# Mutating a helical minibinder against an Enterococcaceae protein

The target is a heavy metal-binding domain-containing protein from Enterococcaceae: MSTHEQNQDYYVKEILLSTGNVNRPYIVRDIAFATETFDLDVFNESSDLNELLSGVKQQLKERAASYGASAVINCHFDHNHINDGEHKYIKIFAYGTIVQYTQTTIG

The starting design is a minibinder of 70 residues: SEKSEEKKKKIDKLIEQFESFLERMQEKAKEEIEQQEDPEEAQKVVEKYIKMFKEQFEDFIKELQEILSS

In silico complex, binder last:
């Protein structure tokens, strides 16, 4: 079980996120959705777009890993600013197509 | 205070409705994708559900902003 968790983390790092297609045969397994909300008043001093996106990117990869999949393709990332009068928030949404390659590349 | 509580109730309900929609949409999408033997047809199903998601998400954000600005 603990070896499985370490291998899962390594496997998740290997999952490709692509904003387009891939040039390999595959089957489509599912749609992946990910979302996070950040309080911008807390993040104001250290706001880094790459850091803000890392959570939803990880969520997409983890969902693909749960299928034993190879990639998430046609990924899109969106955001919106929300102000409730006391706090400023950013809500991030991401989605993509979970695919599993059907052939081992032999050259 | 009572107006603030009404806002919170509306926001909570809106969030709950959107999350319920996502769960139902995910289940339906998976079932429909599993019916497709051809990856191109499966991708058309994915595109259909992504369009549905984007429309609902835009509506959700609009409604949320209207509540917050009222």
């Amino acid at each position: 079980m603990s070896t499985h968790e370490q291998n899962q983390d390594y496997y998740v790092k290997e999952i490709l996120l692509s904003t387009g297609n891939v040039n390999r045969p595959y089957i489509v397994r599912d749609i992946a959705f990910a979302t996070e909300t950040f309080d911008l008043d807390v993040f104001n001093e250290s706001s880094d777009l790459n850091e803000l996106l890392s959570g939803v990117k990880q969520q997409l990869k983890e969902r693909a890993a749960s299928y034993g999949a190879s990639a998430v393709i046609n990924c899109h990332f969106d955001h919106n600013h929300i102000n409730d009068g006391e706090h400023k928030y950013i809500k991030i949404f991401a989605y993509g197509t979970i695919v599993q390659y059907t052939q081992t590349t032999i050259g | 205070s009572e107006k603030s509580e009404e806002k919170k109730k509306k926001i909570d309900k809106l969030i709950e409705q959107f999350e319920s929609f996502l769960e139902r949409m995910q289940e339906k999408a998976k079932e429909e994708i599993e019916q497709q033997e051809d990856p191109e047809e499966a991708q058309k199903v994915v595109e259909k559900y992504i369009k549905m998601f984007k429309e609902q998400f835009e509506d959700f954000i609009k409604e949320l902003q209207e509540i917050l600005s009222s």

The site lies mostly on the target's strands, where Val28, Ile31, Phe33, Phe93 and Tyr95 offer a largely hydrophobic surface. The binder's first helix lies against target Asp30, Ile31 and Phe33, and its second runs from target Val28 past Tyr95 to Asn80, Ile82 and Asp84. All structures and outcomes here are computed, with no binding measured. Each mutant alters the best binder so far, which we call the incumbent.

1. We change phenylalanine 18 to leucine, glutamine 43 to lysine, phenylalanine 53 to leucine and phenylalanine 57 to valine, and predicted affinity is lower. The mutant has no reliable placement on the target. In the incumbent, binder Phe53 and Phe57 both rest on target Phe93, so lost aromatic packing is a plausible cause, though we cannot separate the mutations.

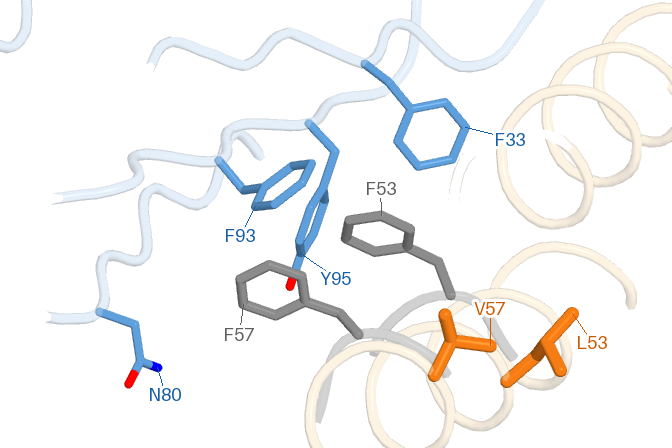
Phenylalanine 53 to leucine and phenylalanine 57 to valine, overlaid on the earlier pose, with old side chains gray, new ones orange and target Phe33, Phe93 and Tyr95 blue. Throughout, dashed lines are the polar contacts of just the one model drawn; the text goes by what most predictions agree on, which may be fewer bonds.

2. Phenylalanine 18 to leucine, lysine 30 to asparagine, alanine 42 to methionine and valine 46 to leucine are together expected to hurt. The binding arrangement becomes uncertain. The incumbent's Ala42 sits against target Val28, and its Val46 against target Ile31 and Thr97, where larger side chains may not fit.

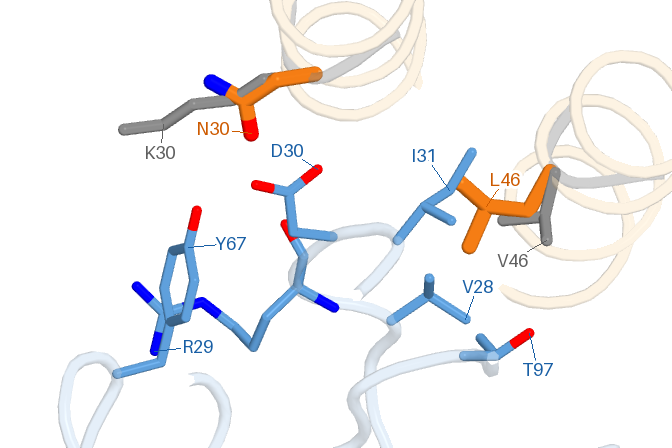
Valine 46 to leucine and lysine 30 to asparagine, overlaid on the earlier pose beside target Asp30, Ile31, Tyr67 and Thr97.

3. With glutamine 26 to threonine, valine 46 to tyrosine, tyrosine 49 to tryptophan and phenylalanine 53 to leucine, the mutant is predicted to bind worse. No convincing complex emerges. The incumbent's Gln26 hydrogen bonds to the backbone of target Ile31, which binder Val46 and Tyr49 also contact. Threonine may be too short for that bond, and the new rings may crowd the spot.

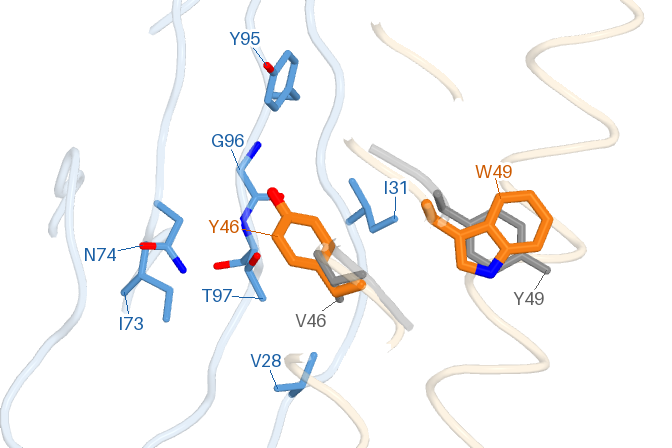
Valine 46 to tyrosine and tyrosine 49 to tryptophan, overlaid on the earlier pose near target Ile31, Tyr95 and Thr97.

4. Phenylalanine 18 to leucine with tyrosine 49 to valine leaves predicted affinity about the same. Binder Val49 still meets target Ile31, suggesting that this contact needs no ring. Binder Leu18 only grazes target Lys91, and binder Phe53 loses target Tyr95. A tie leaves the incumbent in place.

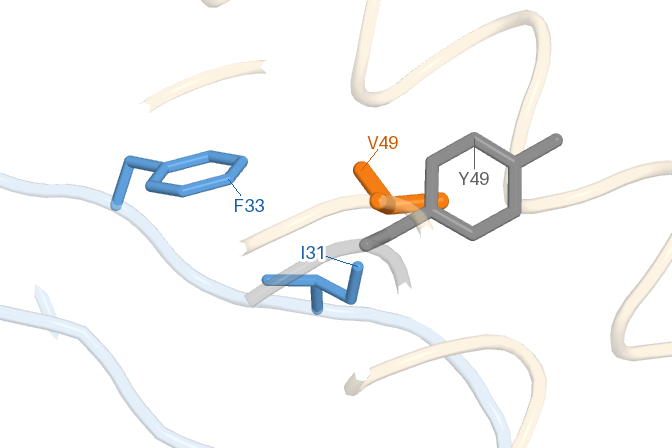
Tyrosine 49 to valine, beside target Ile31 and Phe33.

5. Alanine 29 to phenylalanine, tyrosine 49 to alanine, isoleucine 50 to proline and phenylalanine 53 to leucine are expected to give a weaker binder. Its position on the target is unresolved. Proline lacks the backbone hydrogen bond donor a helix uses, so it may distort the second helix where the incumbent's Ile50 meets target Tyr95.

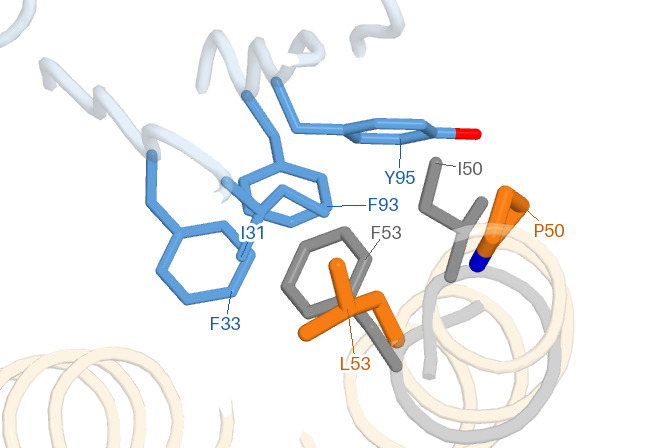
Phenylalanine 53 to leucine and isoleucine 50 to proline, with target Ile31, Phe33, Phe93 and Tyr95.

6. On its own, phenylalanine 57 to tyrosine is expected to make little difference. The ring stays against target Phe93, and the new side chain hydrogen bonds to target Asn80. That bond may only repay the cost of taking polar groups out of water.

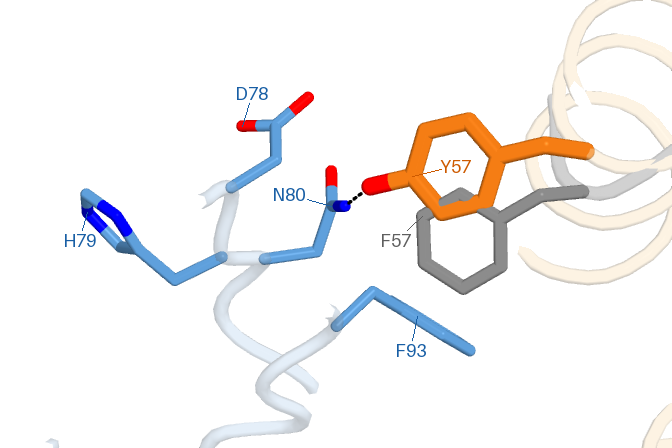
Phenylalanine 57 to tyrosine, among target Asp78, Asn80 and Phe93.

7. A mutant combining lysine 30 to arginine, phenylalanine 53 to asparagine, lysine 54 to tryptophan and leucine 68 to asparagine is predicted to bind about as well as the incumbent. Binder Asn53 keeps target Phe33 but gives up Phe93 and Tyr95, and binder Asn68 retains only target Asp84. Binder Trp54 and Leu22 now reach target Phe93, which may compensate for the missing ring.

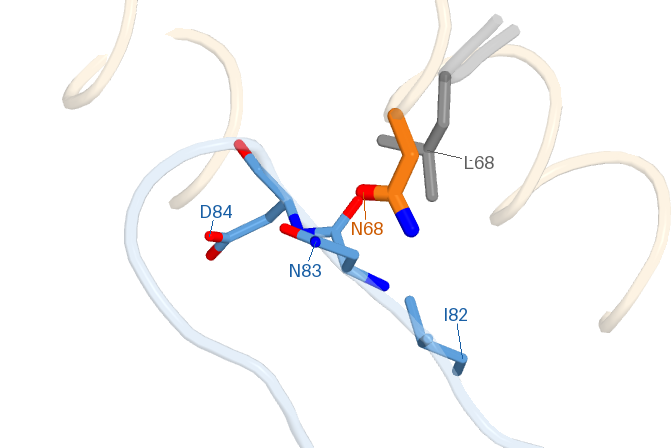
Leucine 68 to asparagine, next to target Ile82, Asn83 and Asp84.

8. After phenylalanine 18 to tryptophan, alanine 29 to glycine, alanine 42 to glycine and leucine 64 to methionine, predicted affinity is essentially unchanged. Binder Met64 preserves the hydrophobic contact with target Ile82, while the other new residues only brush the surface. Target Ile31 trades binder Tyr49 for binder Ile33, so gains and losses may cancel.

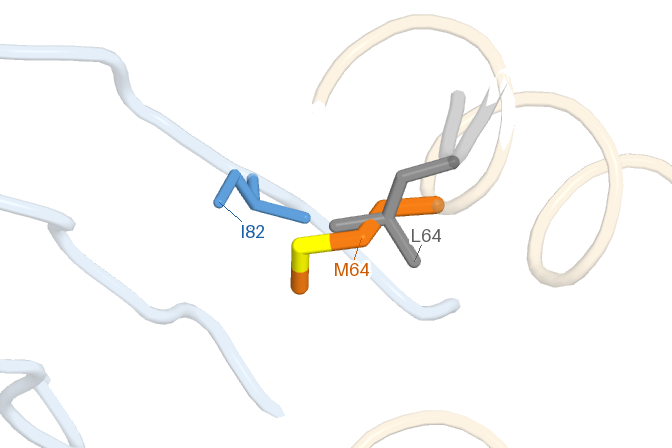
Leucine 64 to methionine, beside target Ile82.

9. Isoleucine 61 to glutamine is expected neither to help nor to hurt. Packing against target Asn80 gives way to a hydrogen bond with it. This polar part of the site appears to accept either kind of partner.

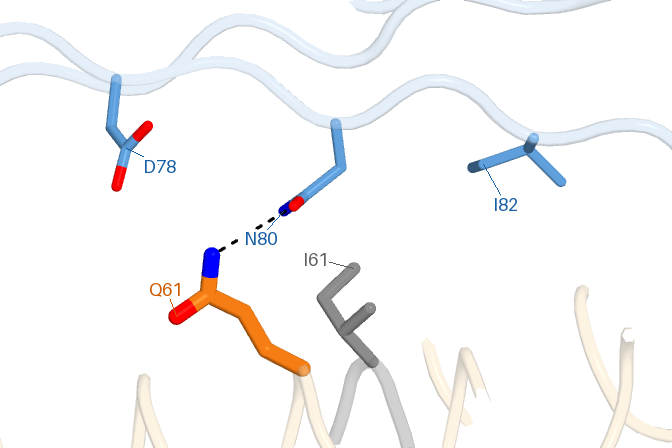
Isoleucine 61 to glutamine, with target Asp78, Asn80 and Ile82.

10. Now we take alanine 42 to glycine, isoleucine 50 to methionine, lysine 54 to glutamine and leucine 68 to tyrosine, and the design is predicted to bind worse. The replaced residues span the second helix, touching target Val28, Tyr95 and the stretch from Ile82 to Asp84. Without a dependable new complex, the contacts cannot identify the cause.

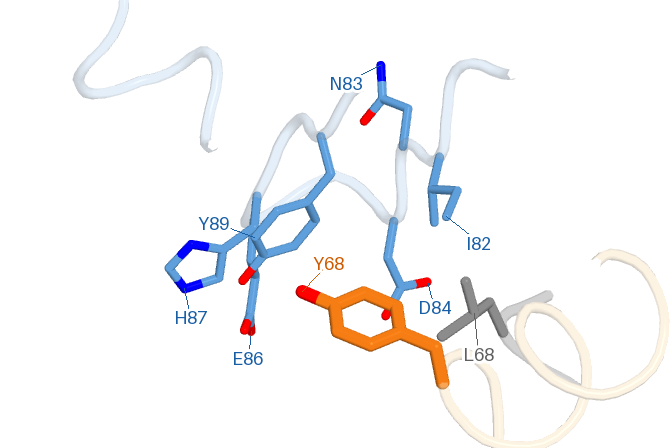
Leucine 68 to tyrosine, near target Ile82, Asp84 and Tyr89.

11. Pairing alanine 29 to methionine with leucine 64 to phenylalanine lowers predicted affinity. The mutant cannot be placed with confidence. The incumbent's Ala29 lightly touches target Ile31 and its Leu64 rests on target Ile82, so extra bulk at either position could hold the helices off the surface.

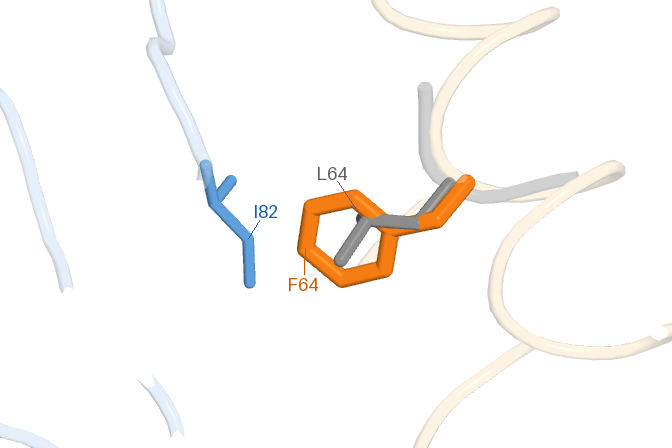
Leucine 64 to phenylalanine, overlaid on the earlier pose beside target Ile82.

12. Lysine 30 to tyrosine and leucine 64 to methionine yield much the same predicted affinity. Binder Tyr30 lies against target Asp30 and Tyr67 as lysine does, suggesting that the positive charge is dispensable. Binder Met64 again keeps target Ile82.

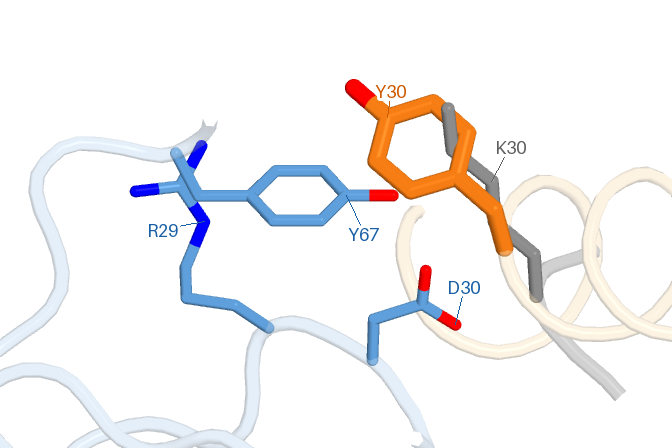
Lysine 30 to tyrosine, with target Arg29, Asp30 and Tyr67.

13. Alanine 29 to methionine, this time with phenylalanine 57 to valine, is expected to hurt. No clear binding mode remains. Methionine may crowd target Ile31, and valine may cover target Phe93 poorly. Both mutations appear in earlier mutants with lower predicted affinity, but neither has been isolated.

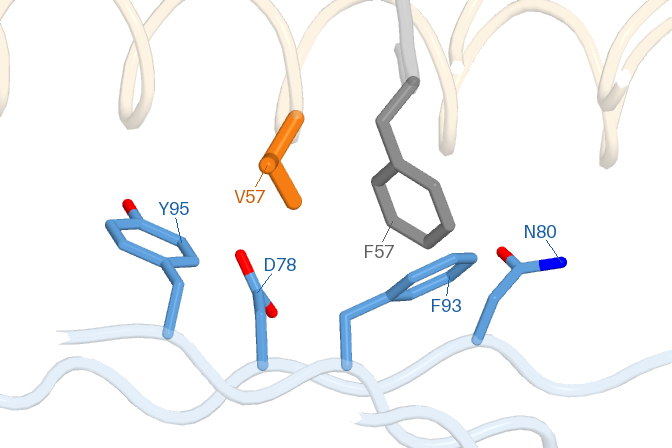
Phenylalanine 57 to valine, near target Asn80, Phe93 and Tyr95.

14. With lysine 30 to asparagine, lysine 54 to glutamate, phenylalanine 57 to isoleucine and isoleucine 61 to tryptophan, predicted binding stays roughly level. Binder Asn30 loses target Tyr67, but binder Glu54 hydrogen bonds to target Tyr95. Binder Ile57 contacts target Phe93 and Tyr95, while binder Trp61 spreads over target Asn80, Lys91 and Phe93, perhaps making up for the ring removed one turn away.

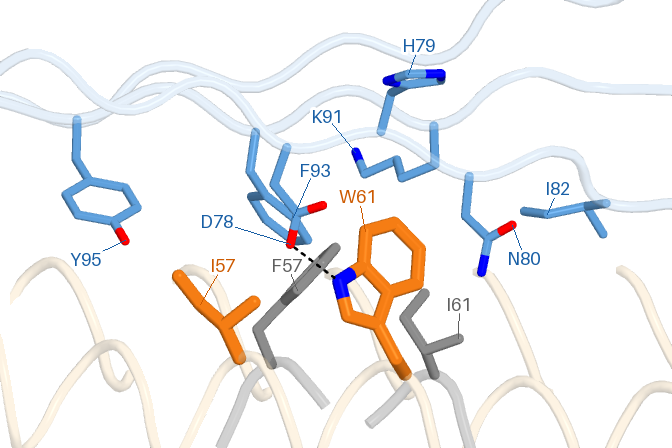
Isoleucine 61 to tryptophan and phenylalanine 57 to isoleucine, among target Asn80, Lys91, Phe93 and Tyr95.

15. We change valine 46 to alanine and isoleucine 50 to aspartate, and predicted affinity is far higher. The binder shifts: its Ala46 meets target Val28 in place of Ile31 and Thr97, and its Asp50 only skims target Ile31, Asn74 and Tyr95. Binder Lys8 and Ile11 gain target Asp84, with Ile11 also reaching target Ile82, while binder Met25 and Phe53 leave target Phe33. Less bulk may let the helices settle differently, though neither mutation can take sole credit. Both pass into the new incumbent.

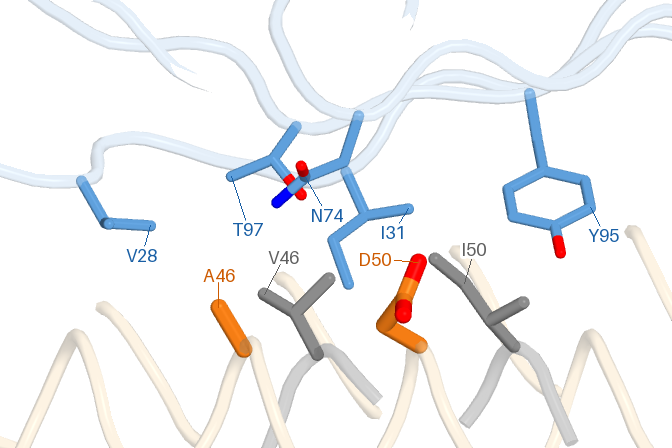
Valine 46 to alanine and isoleucine 50 to aspartate, with target Val28, Ile31, Asn74, Tyr95 and Thr97.

16. Isoleucine 15 to valine, aspartate 50 to leucine, phenylalanine 53 to methionine and serine 69 to alanine are expected to make a weaker binder. Binder Leu50 nestles against target Ile31, Tyr95 and Gly96, and binder Lys54 gains a salt bridge to target Asp78. Yet the binder moves, its Met53 lacks the contact with target Tyr95, and its Lys8 and Ile11 release target Asp84. More local packing may come at the expense of the overall fit.

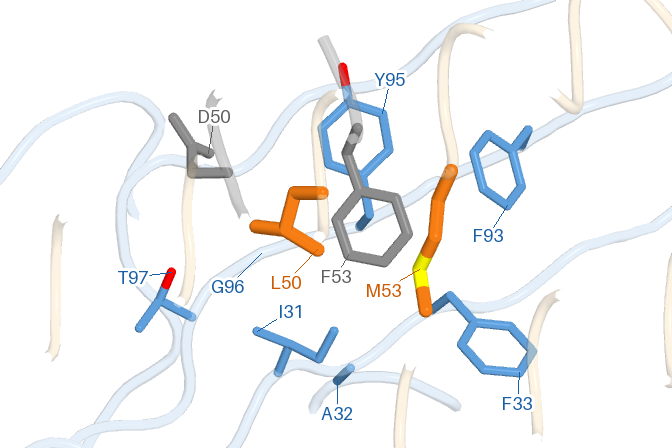
Aspartate 50 to leucine and phenylalanine 53 to methionine, beside target Ile31, Phe33, Tyr95 and Gly96.

17. With lysine 54 to glutamine alone, the design is predicted to bind better and becomes the incumbent. Both side chains make only glancing contact with target Tyr95, so the local contacts do not explain the gain, although binder Gln26 picks up target Phe33 elsewhere. Mutant 10 carries this same mutation, a reminder that a group's outcome cannot be assigned to each member.

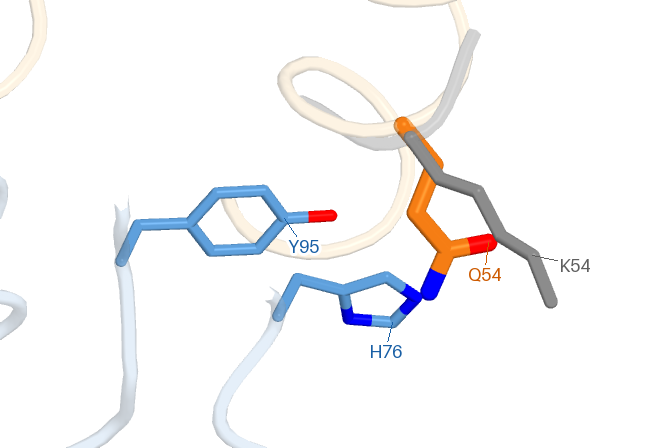
Lysine 54 to glutamine, near target His76 and Tyr95.

18. Serine 1 to arginine, glutamine 26 to tyrosine, phenylalanine 53 to valine and phenylalanine 60 to isoleucine send predicted affinity far lower. No trustworthy complex results. The incumbent's Gln26 sits against target Ala32, Phe33 and Arg63, where tyrosine may be too large. Shrinking binder Phe53 and Phe60 may also uncover target Ile31, Tyr95 and Phe93.

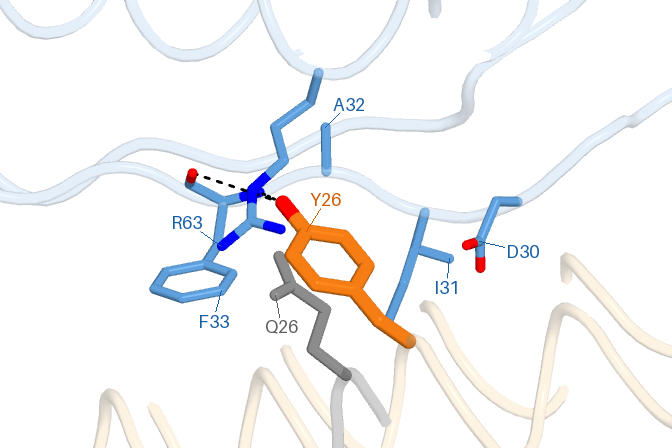
Glutamine 26 to tyrosine, among target Ile31, Ala32, Phe33 and Arg63.

19. Isoleucine 15 to asparagine, glutamine 26 to valine, glutamine 43 to leucine and phenylalanine 57 to tyrosine are together expected to help, and all are kept. Binder Asn15 exchanges packing for a hydrogen bond to target Lys91, while binder Val26 and Leu43 give target Phe33 and Val28, respectively, nonpolar partners. Binder Tyr57 lies against target Asp78, Lys91 and Phe93 and hydrogen bonds to target Asn80. The pose shifts, and binder Glu23 forms a salt bridge with target Arg63. Since the tyrosine alone is neutral in mutant 6, the gain may depend on its companions or on the altered seating.

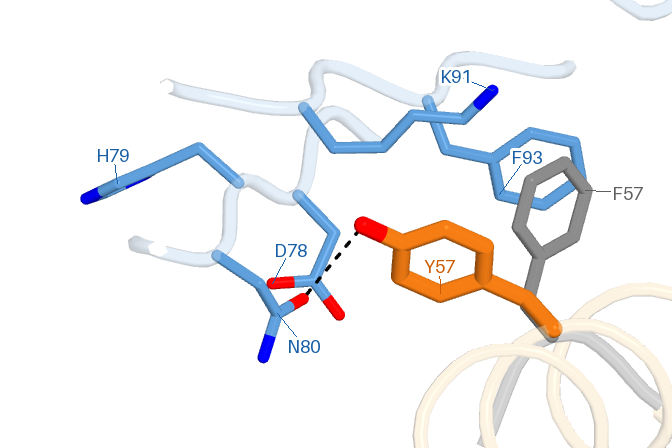
Phenylalanine 57 to tyrosine, with the old binder overlaid on the new pose near target Asp78, Asn80, Lys91 and Phe93.

The best design overall is mutant 19: SEKSEEKKKKIDKLNEQFESFLERMVEKAKEEIEQQEDPEEALKVAEKYDKMFQEQYEDFIKELQEILSS

It differs from the start by carrying Asn15, Val26, Leu43, Ala46, Asp50, Gln54 and Tyr57. It is predicted to bind far better, and its interface is modelled with confidence.

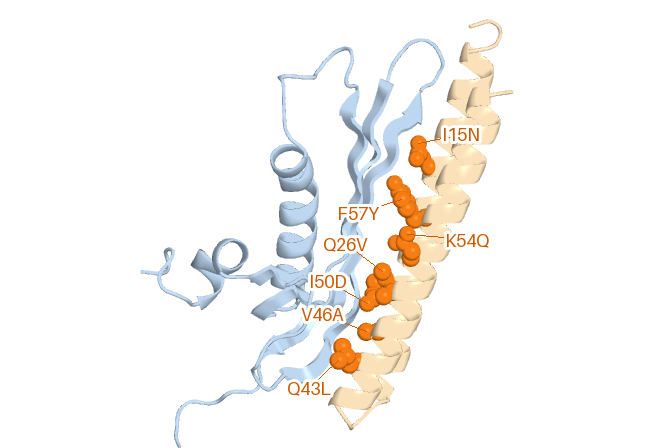
The whole final complex, with the target pale blue, the binder pale orange and side chains that differ from the start as orange spheres.

So what does this target want? The predictions favor hydrophobic cover for its strands. Binder Phe53 spans target Ile31, Phe33, Phe93 and Tyr95, supported by binder Phe18, Leu22, Val26 and Tyr49. Binder Ile33 and Leu43 cover target Val28 at one end, and binder Leu64 covers target Ile82 at the other. Around that core, the favored design supplies polar partners: its Asn15 for target Lys91, its Glu23 for target Arg63 and its Tyr57 for target Asn80.

The predictions also favor small side chains at binder positions 29 and 46, with aspartate at 50 accompanying Ala46, and glutamine over lysine at 54. Binder positions 30 and 61 tolerate varied chemistry. The things to avoid, inferred from mutations made in groups, are extra bulk at binder positions 29 and 46, proline within the second helix, and removing the rings at 53 or 57 without replacement packing nearby. An added hydrogen bond alone need not raise predicted affinity, and how the two helices sit on the strands appears to matter more.